The target was an HPr domain-containing protein from Propionispora.

Target sequence: MTRRSVEIISKNSLHPRRAAVFARAAGHFKCEIAVINGDYRVDGKSILGLISLEPQQGARIIIETDGEDEVRAVETLAKILEGQQI

Starting nanobody, numbered sequentially along the chain: QVQLVESGGGLVQAGGSLRLSCAASGSTSGIYGMGWYRQAPGKQREVVATSRDDGRIYYADSVKGRFTISRDNDKNTVDLQMNNLKPEDTADYYCRAEVYIAGYRSRIYWGQGTQVTVSS

In silico complex, binder last:
């Protein structure tokens, strides 16, 4: 299991279009993918889950990956989330 | 709501053993995973071991072969047997539970932690 923390600069980082991009990328990996905001954990392959997180500006989002491709998954998804900060 | 109470922390010499226990109470029927995390001074909280309802168990590389996680679903407890302890294992140890809410969402609960100090 691998964990990565990403700071949210923009509250729009997981609006529906960006959530769809993230979920589509996550769906290419075999590992389990969780996205955590505070006390709530969602399936990172679920667009509805990602939209429901509604992270505040400055929140630290955690990506947890667990499986054979977990390292590649966490690296790819962290970069996607970081690139969606604008 | 779920409440987690840890016990079993303390001071132990290197090479010694401790057993941590975590009991869950409240709305426990939705718990699908429990585990142990730790945080050393000046470091980020890291996973130590996890146990899921489907029988999957995870150990961090640093504790493999020395630590054993066990779970009693009837009592809603998770224990961590820590053998051959090293000074590097010194940390606050936290119990974590994951409770299912919906098909894409769950909630995380944390205990207040128990201190483990391993002296050389």
């Amino acid at each position: 299991m691998t964990r990565r923390s990403v700071e949210i600069i923009s509250k729009n980082s997981l609006h529906p279009r960006r959530a769809a991009v993230f979920a589509r990328a996550a769906g290419h990996f075999k590992c389990e993918i969780a996205v955590i905001n505070g006390d709530y954990r969602v399936d990172g392959k679920s667009i509805l889950g990602l939209i429901s997180l509604e992270p505040q500006q400055g929140a630290r989002i955690i990506i947890e990956t667990d499986g054979e491709d977990e390292v590649r998954a966490v690296e790819t998804l962290a970069k996607i989330l970081e690139g969606q900060q604008i | 709501q779920v409440q987690l109470v840890e016990s079993g922390g303390g001071l132990v010499q290197a090479g010694g053993s401790l057993r941590l226990s975590c009991a869950a109470s409240g709305s426990t029927s939705g718990i699908y995973g429990m585990g142990w995390y730790r945080q050393a001074p000046g470091k980020q909280r890291e996973v130590v071991a996890t146990s899921r309802d489907d029988g999957r168990i995870y150990y961090a590389d640093s504790v493999k072969g020395r630590f054993t996680i066990s779970r009693d679903n009837d009592k809603n407890t998770v224990d961590l047997q820590m053998n051959n302890l090293k000074p590097e294992d010194t940390a606050d140890y936290y119990c974590r539970a994951e409770v299912y809410i919906a098909g894409y969402r769950s909630r995380i609960y944390w205990g207040q932690g128990t201190q483990v100090t391993v002296s050389s």

Nothing was measured in the lab, and all structures and effects on binding are computed predictions.

## Trial 1

I108L, in CDR3, left the ranking essentially unchanged. Like isoleucine, leucine lay against the target's Ile36, Asp39 and Arg41 and formed a backbone hydrogen bond with Asp39. The site appeared to accept either branched hydrophobic side chain, and the parent sequence kept Ile108.

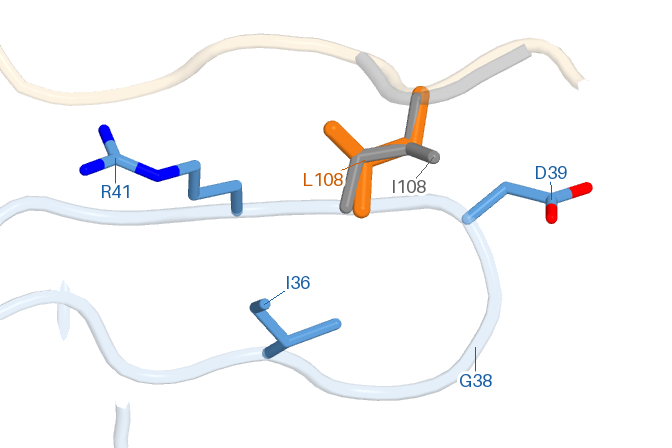
I108L near target Ile36, Gly38, Asp39 and Arg41, with the old side chain gray, the new one orange and target residues blue. Here and below, any dashes link polar atoms that lie close in one sampled model; only those that persist from model to model count as bonds in the text.

## Trial 2

The CDR3 pair E98D/R107E ranked far lower and was dropped. In the parent sequence, Glu98 formed a salt bridge with target Arg41, while Arg107 rested against target Asp39 and Tyr40. The variant could not be placed reliably on the target. A new negative charge beside Asp39 may have been repelled, although the shorter acid at 98 could also have contributed.

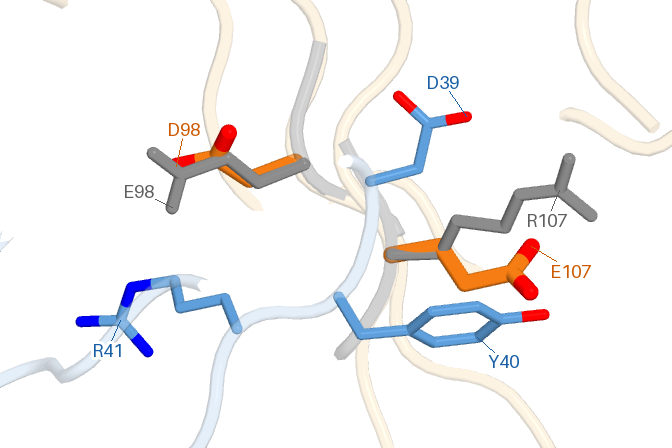
E98D/R107E laid onto the parent sequence's pose, beside target Asp39, Tyr40 and Arg41.

## Trial 3

With Y104N/R105Y, also in CDR3, the nanobody was expected to be a much weaker binder. Tyr104 had covered target Leu48 and Gly49 on a helix and made a backbone hydrogen bond with Asp43, and Arg105 had touched target Val42. No dependable binding mode emerged. Small, polar asparagine probably covered the helix poorly, but its effect could not be separated from that of the bulky ring at 105. Neither replacement was kept.

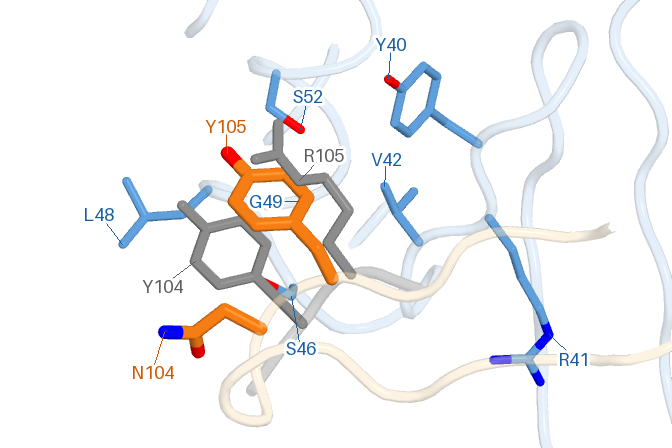
Y104N/R105Y laid onto the parent sequence's pose, with target residues including Val42, Leu48 and Gly49.

## Trial 4

E98D/R105M ranked higher and became the parent sequence. Methionine preserved the contact with target Val42, and an uncharged, flexible side chain plausibly suited that hydrophobic neighbor better than arginine. Asp98 only grazed target Arg41 in this model, giving up the salt bridge but also the unfavorable closeness of Glu98 to target Glu64. Either replacement could have supplied the gain. Since Asp98 was tolerated here, R107E became the likelier culprit in trial 2.

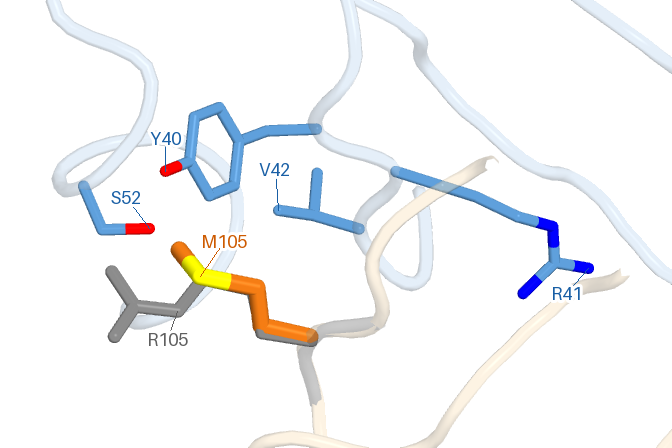
R105M beside target Tyr40, Arg41, Val42 and Ser52.

## Trial 5

R56Y, in CDR2, made no real difference to the ranking. Arg56 had formed a salt bridge with target Glu32, whereas tyrosine leaned against target Asp66 and hydrogen-bonded to it. One polar interaction seemed to compensate for the other, and Arg56 stayed.

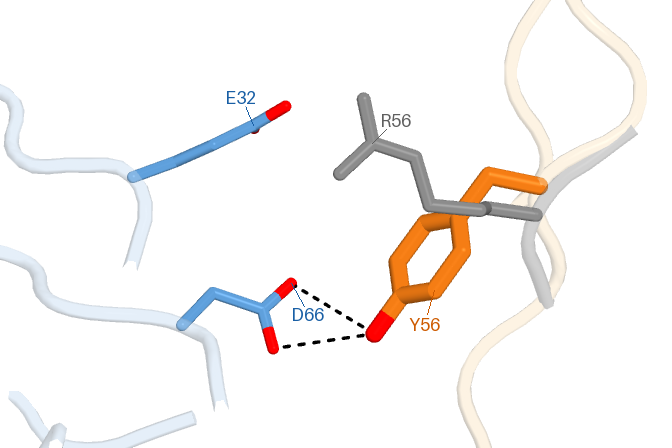
R56Y with target Glu32 and Asp66.

## Trial 6

The CDR2 replacements R52S/R56K ranked about level with the parent sequence. Both arginines had paired with target Glu32. Ser52 made no lasting contact, and Lys56 formed its salt bridge with target Asp66 instead. Pairing with Glu32 thus looked dispensable, at least with another acid engaged. The variant was not carried forward.

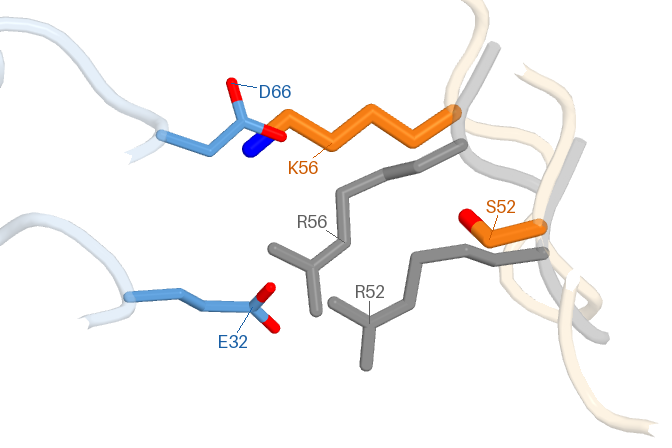
R52S/R56K with target Glu32 and Asp66.

## Trial 7

A much weaker binder was expected from D98S/S106R in CDR3, and it was discarded. Asp98 had lightly touched target Arg41, and the backbone of Ser106 had hydrogen-bonded to the backbone of that same strand residue. The variant's position on the target was uncertain. Removing an acid and adding a long, positive side chain near Arg41 may have caused repulsion or crowded the backbone pairing.

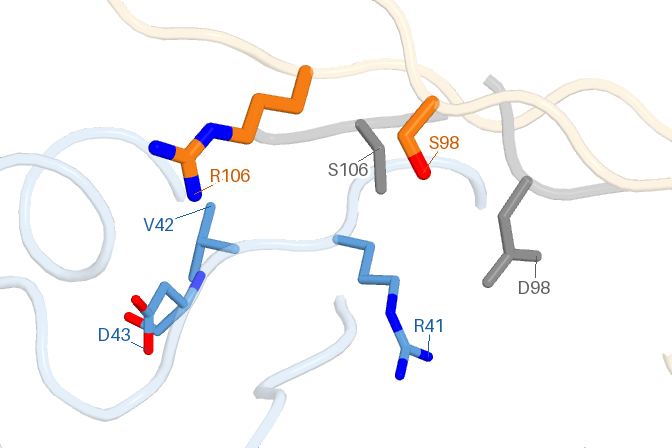
D98S/S106R near target Arg41, Val42 and Asp43.

## Trial 8

Y104F in CDR3 was expected to bind about as well as the parent sequence. Phenylalanine retained both the backbone hydrogen bond with target Asp43 and the contact with Leu48 and Gly49. This suggested that the ring did the side chain's work and the hydroxyl added little. Tyr104 was retained.

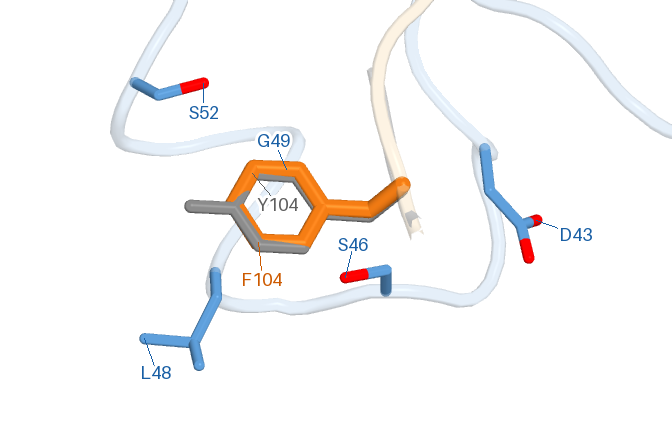
Y104F with target Asp43, Ser46, Leu48, Gly49 and Ser52.

## Trial 9

On its own, R56K scarcely moved the ranking. Lysine kept the positive charge and reproduced this CDR2 position's salt bridge with target Glu32, so the two basic residues appeared interchangeable. The parent sequence was unchanged.

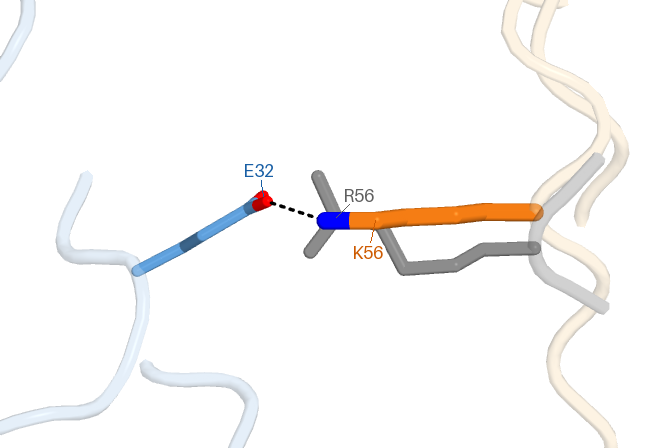
R56K beside target Glu32.

## Trial 10

R52L, in CDR2, ranked neither higher nor lower to any clear degree and was not adopted. The salt bridge from Arg52 to target Glu32 disappeared, and leucine found no consistent partner. As in trial 6, that bridge seemed to contribute little, perhaps because Arg56 could serve the same acid.

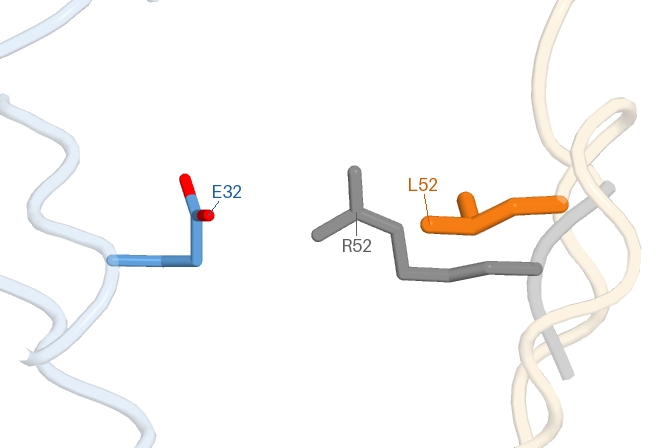
R52L beside target Glu32.

## Trial 11

Y58R in CDR2 was expected to be a stronger binder and became the parent sequence. Tyr58 had rested against target Met1. Arginine instead lay along target Asp66 and formed a salt bridge with it, and binder Arg107 gained a salt bridge with target Asp39. Asp66 sits on a strand in an acidic area with Glu32 and Glu64, so added positive charge plausibly offered more than the ring had.

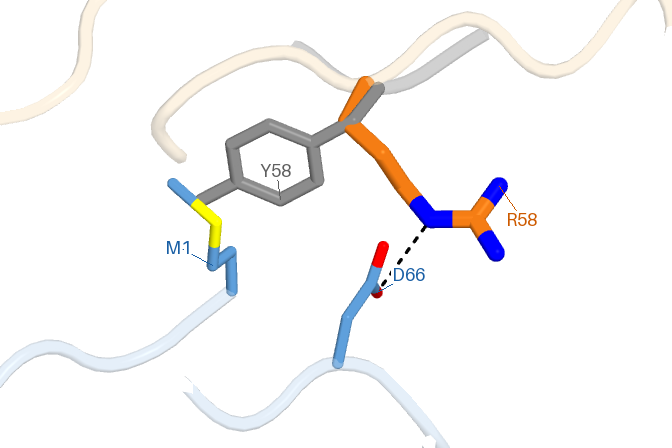
Y58R with target Met1 and Asp66.

## Trial 12

Y32F/A102V, in CDR1 and CDR3 respectively, ranked higher, and both replacements entered the parent sequence. Phe32 lost the tyrosine's hydrogen bond to target Arg41 and only brushed that residue. Neither alanine nor valine at 102 touched the target consistently. Elsewhere, binder Ser106 gained a hydrogen bond to the backbone of Arg41. The contacts at the replaced positions did not explain the gain, which may have come from a subtle change in how CDR3 sat.

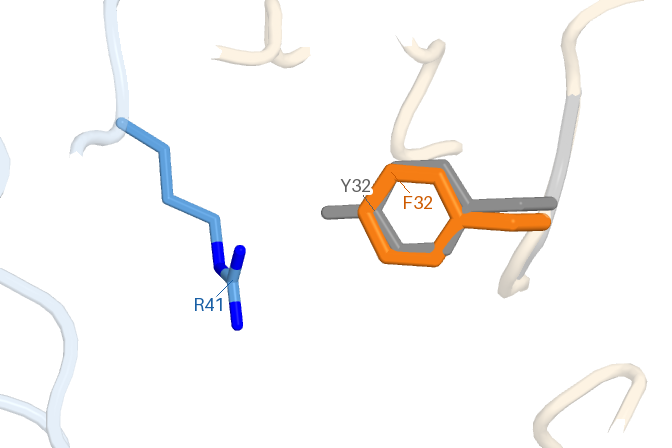
Y32F beside target Arg41.

## Trial 13

F32Y/R52T, in CDR1 and CDR2, ranked far lower and was not kept. Tyr32 restored its hydrogen bond to target Arg41, but the extra bond from binder Ser106 to the Arg41 backbone vanished. Thr52 lost the salt bridge with target Glu32 and made no regular contact. Because serine and leucine had been tolerated at 52, suspicion fell on the returning tyrosine hydroxyl. Those trials used an earlier parent sequence, however, and threonine was never tested alone.

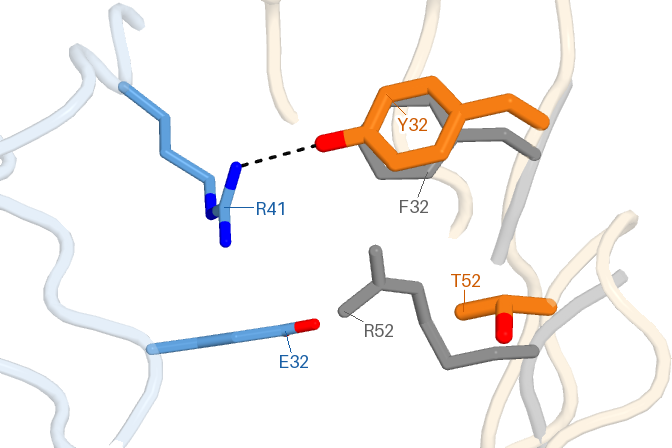
F32Y/R52T with target Glu32 and Arg41.

## Trial 14

The CDR3 variant D98V/M105E was expected to be a far weaker binder. In the current parent sequence, Asp98 formed a salt bridge with target Arg41, and Met105 lay across target Tyr40 and Val42. The variant yielded no trustworthy complex. Valine could not pair with Arg41, and glutamate would bring a charge against a largely hydrophobic patch, so either could have been responsible. Both were rejected.

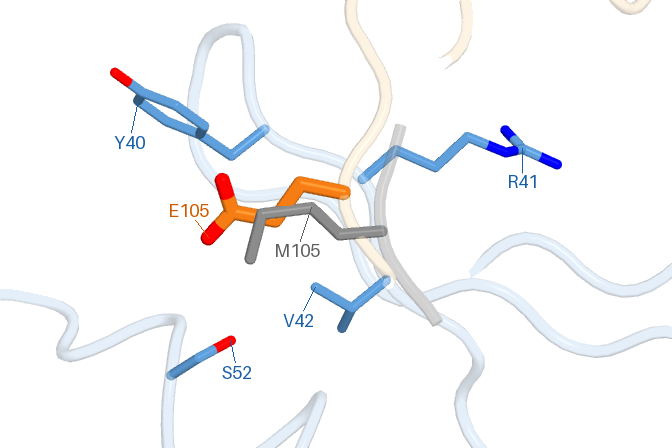
M105E near target Tyr40, Arg41, Val42 and Ser52.

## Trial 15

S106Q/I108N in CDR3 ranked far below the parent sequence and was set aside. Ser106 had bonded to the backbone of target Arg41, while Ile108 had contacted target Ile36, Asp39 and Arg41 and bonded to the Asp39 backbone. How the variant would bind was left unresolved. Glutamine may have been too long for serine's role, and asparagine lacked the hydrophobic surface shared by isoleucine and leucine.

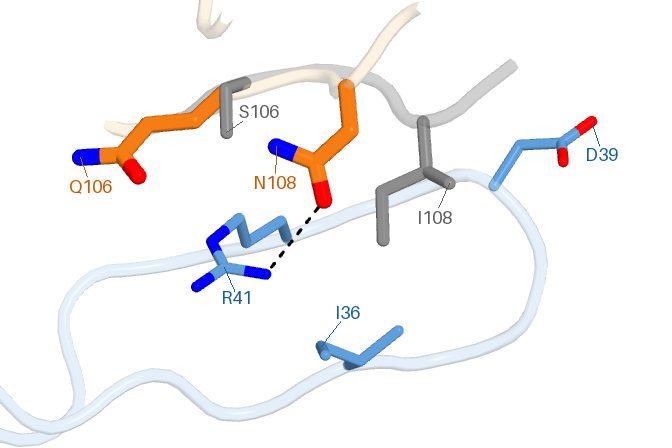
S106Q/I108N near target Ile36, Asp39 and Arg41.

## Trial 16

Y104F, repeated on the updated parent sequence, again ranked about the same. The CDR3 ring still covered target Leu48 and Gly49, and the backbone still bonded to Asp43. The hydroxyl once more looked optional, and Tyr104 remained.

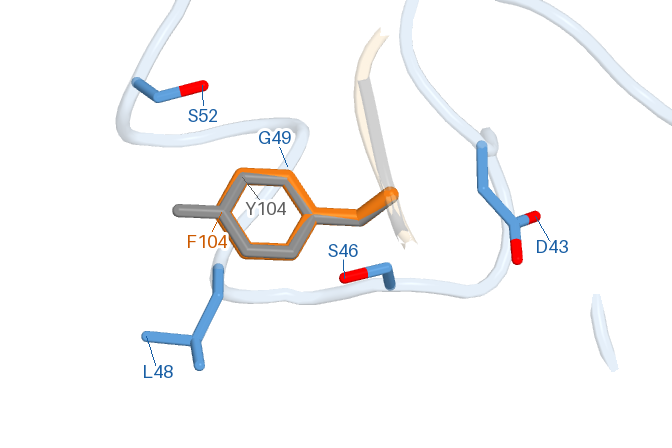
Y104F with target Asp43, Ser46, Leu48, Gly49 and Ser52.

## Final design

The best design overall came from trial 12 and carried Y32F/Y58R/E98D/A102V/R105M. It ranked far higher than the starting nanobody, and its interface was predicted with confidence.

Final sequence: QVQLVESGGGLVQAGGSLRLSCAASGSTSGIFGMGWYRQAPGKQREVVATSRDDGRIRYADSVKGRFTISRDNDKNTVDLQMNNLKPEDTADYYCRADVYIVGYMSRIYWGQGTQVTVSS

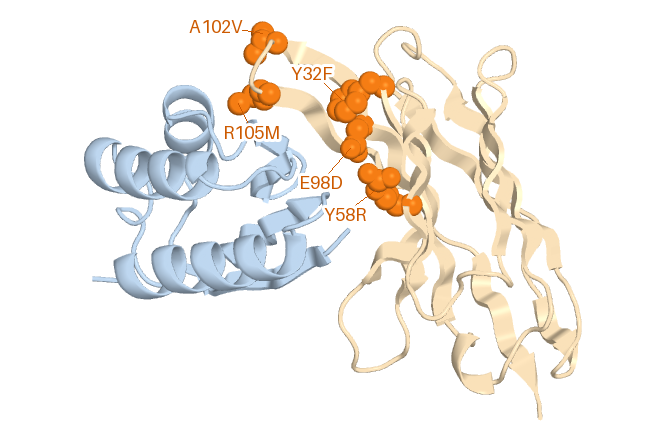
The whole final complex, with the target pale blue, the binder pale orange and side chains that differ from the start shown as orange spheres.

## What the target wants

The predictions favored a CDR3 running alongside the target from Asp39 to Asp43, held by backbone hydrogen bonds from binder positions 104, 106 and 108. Its preferred side chains were an aromatic ring at 104 over target Leu48 and Gly49, methionine at 105 against Tyr40 and Val42, a small serine at 106, and isoleucine or leucine at 108 beside Ile36. Binder Ile101 and Arg107 also lay against target Tyr40.

The favored charges complemented the target: an acid at binder position 98 for Arg41, and arginine at 58 for Asp66. Binder Arg96, never varied, paired with target Glu64. Positions 52 and 56, near target Glu32, were more forgiving. Phenylalanine at binder position 32 was favored together with valine at 102, although their separate effects were unknown.

The predictions argued against acids at binder positions 105 or 107, small polar residues at 104 or 108, long side chains at 106, losing the acid at 98, and restoring Tyr32 alongside Thr52. Each warning came from a paired replacement, so no single residue was shown to be at fault.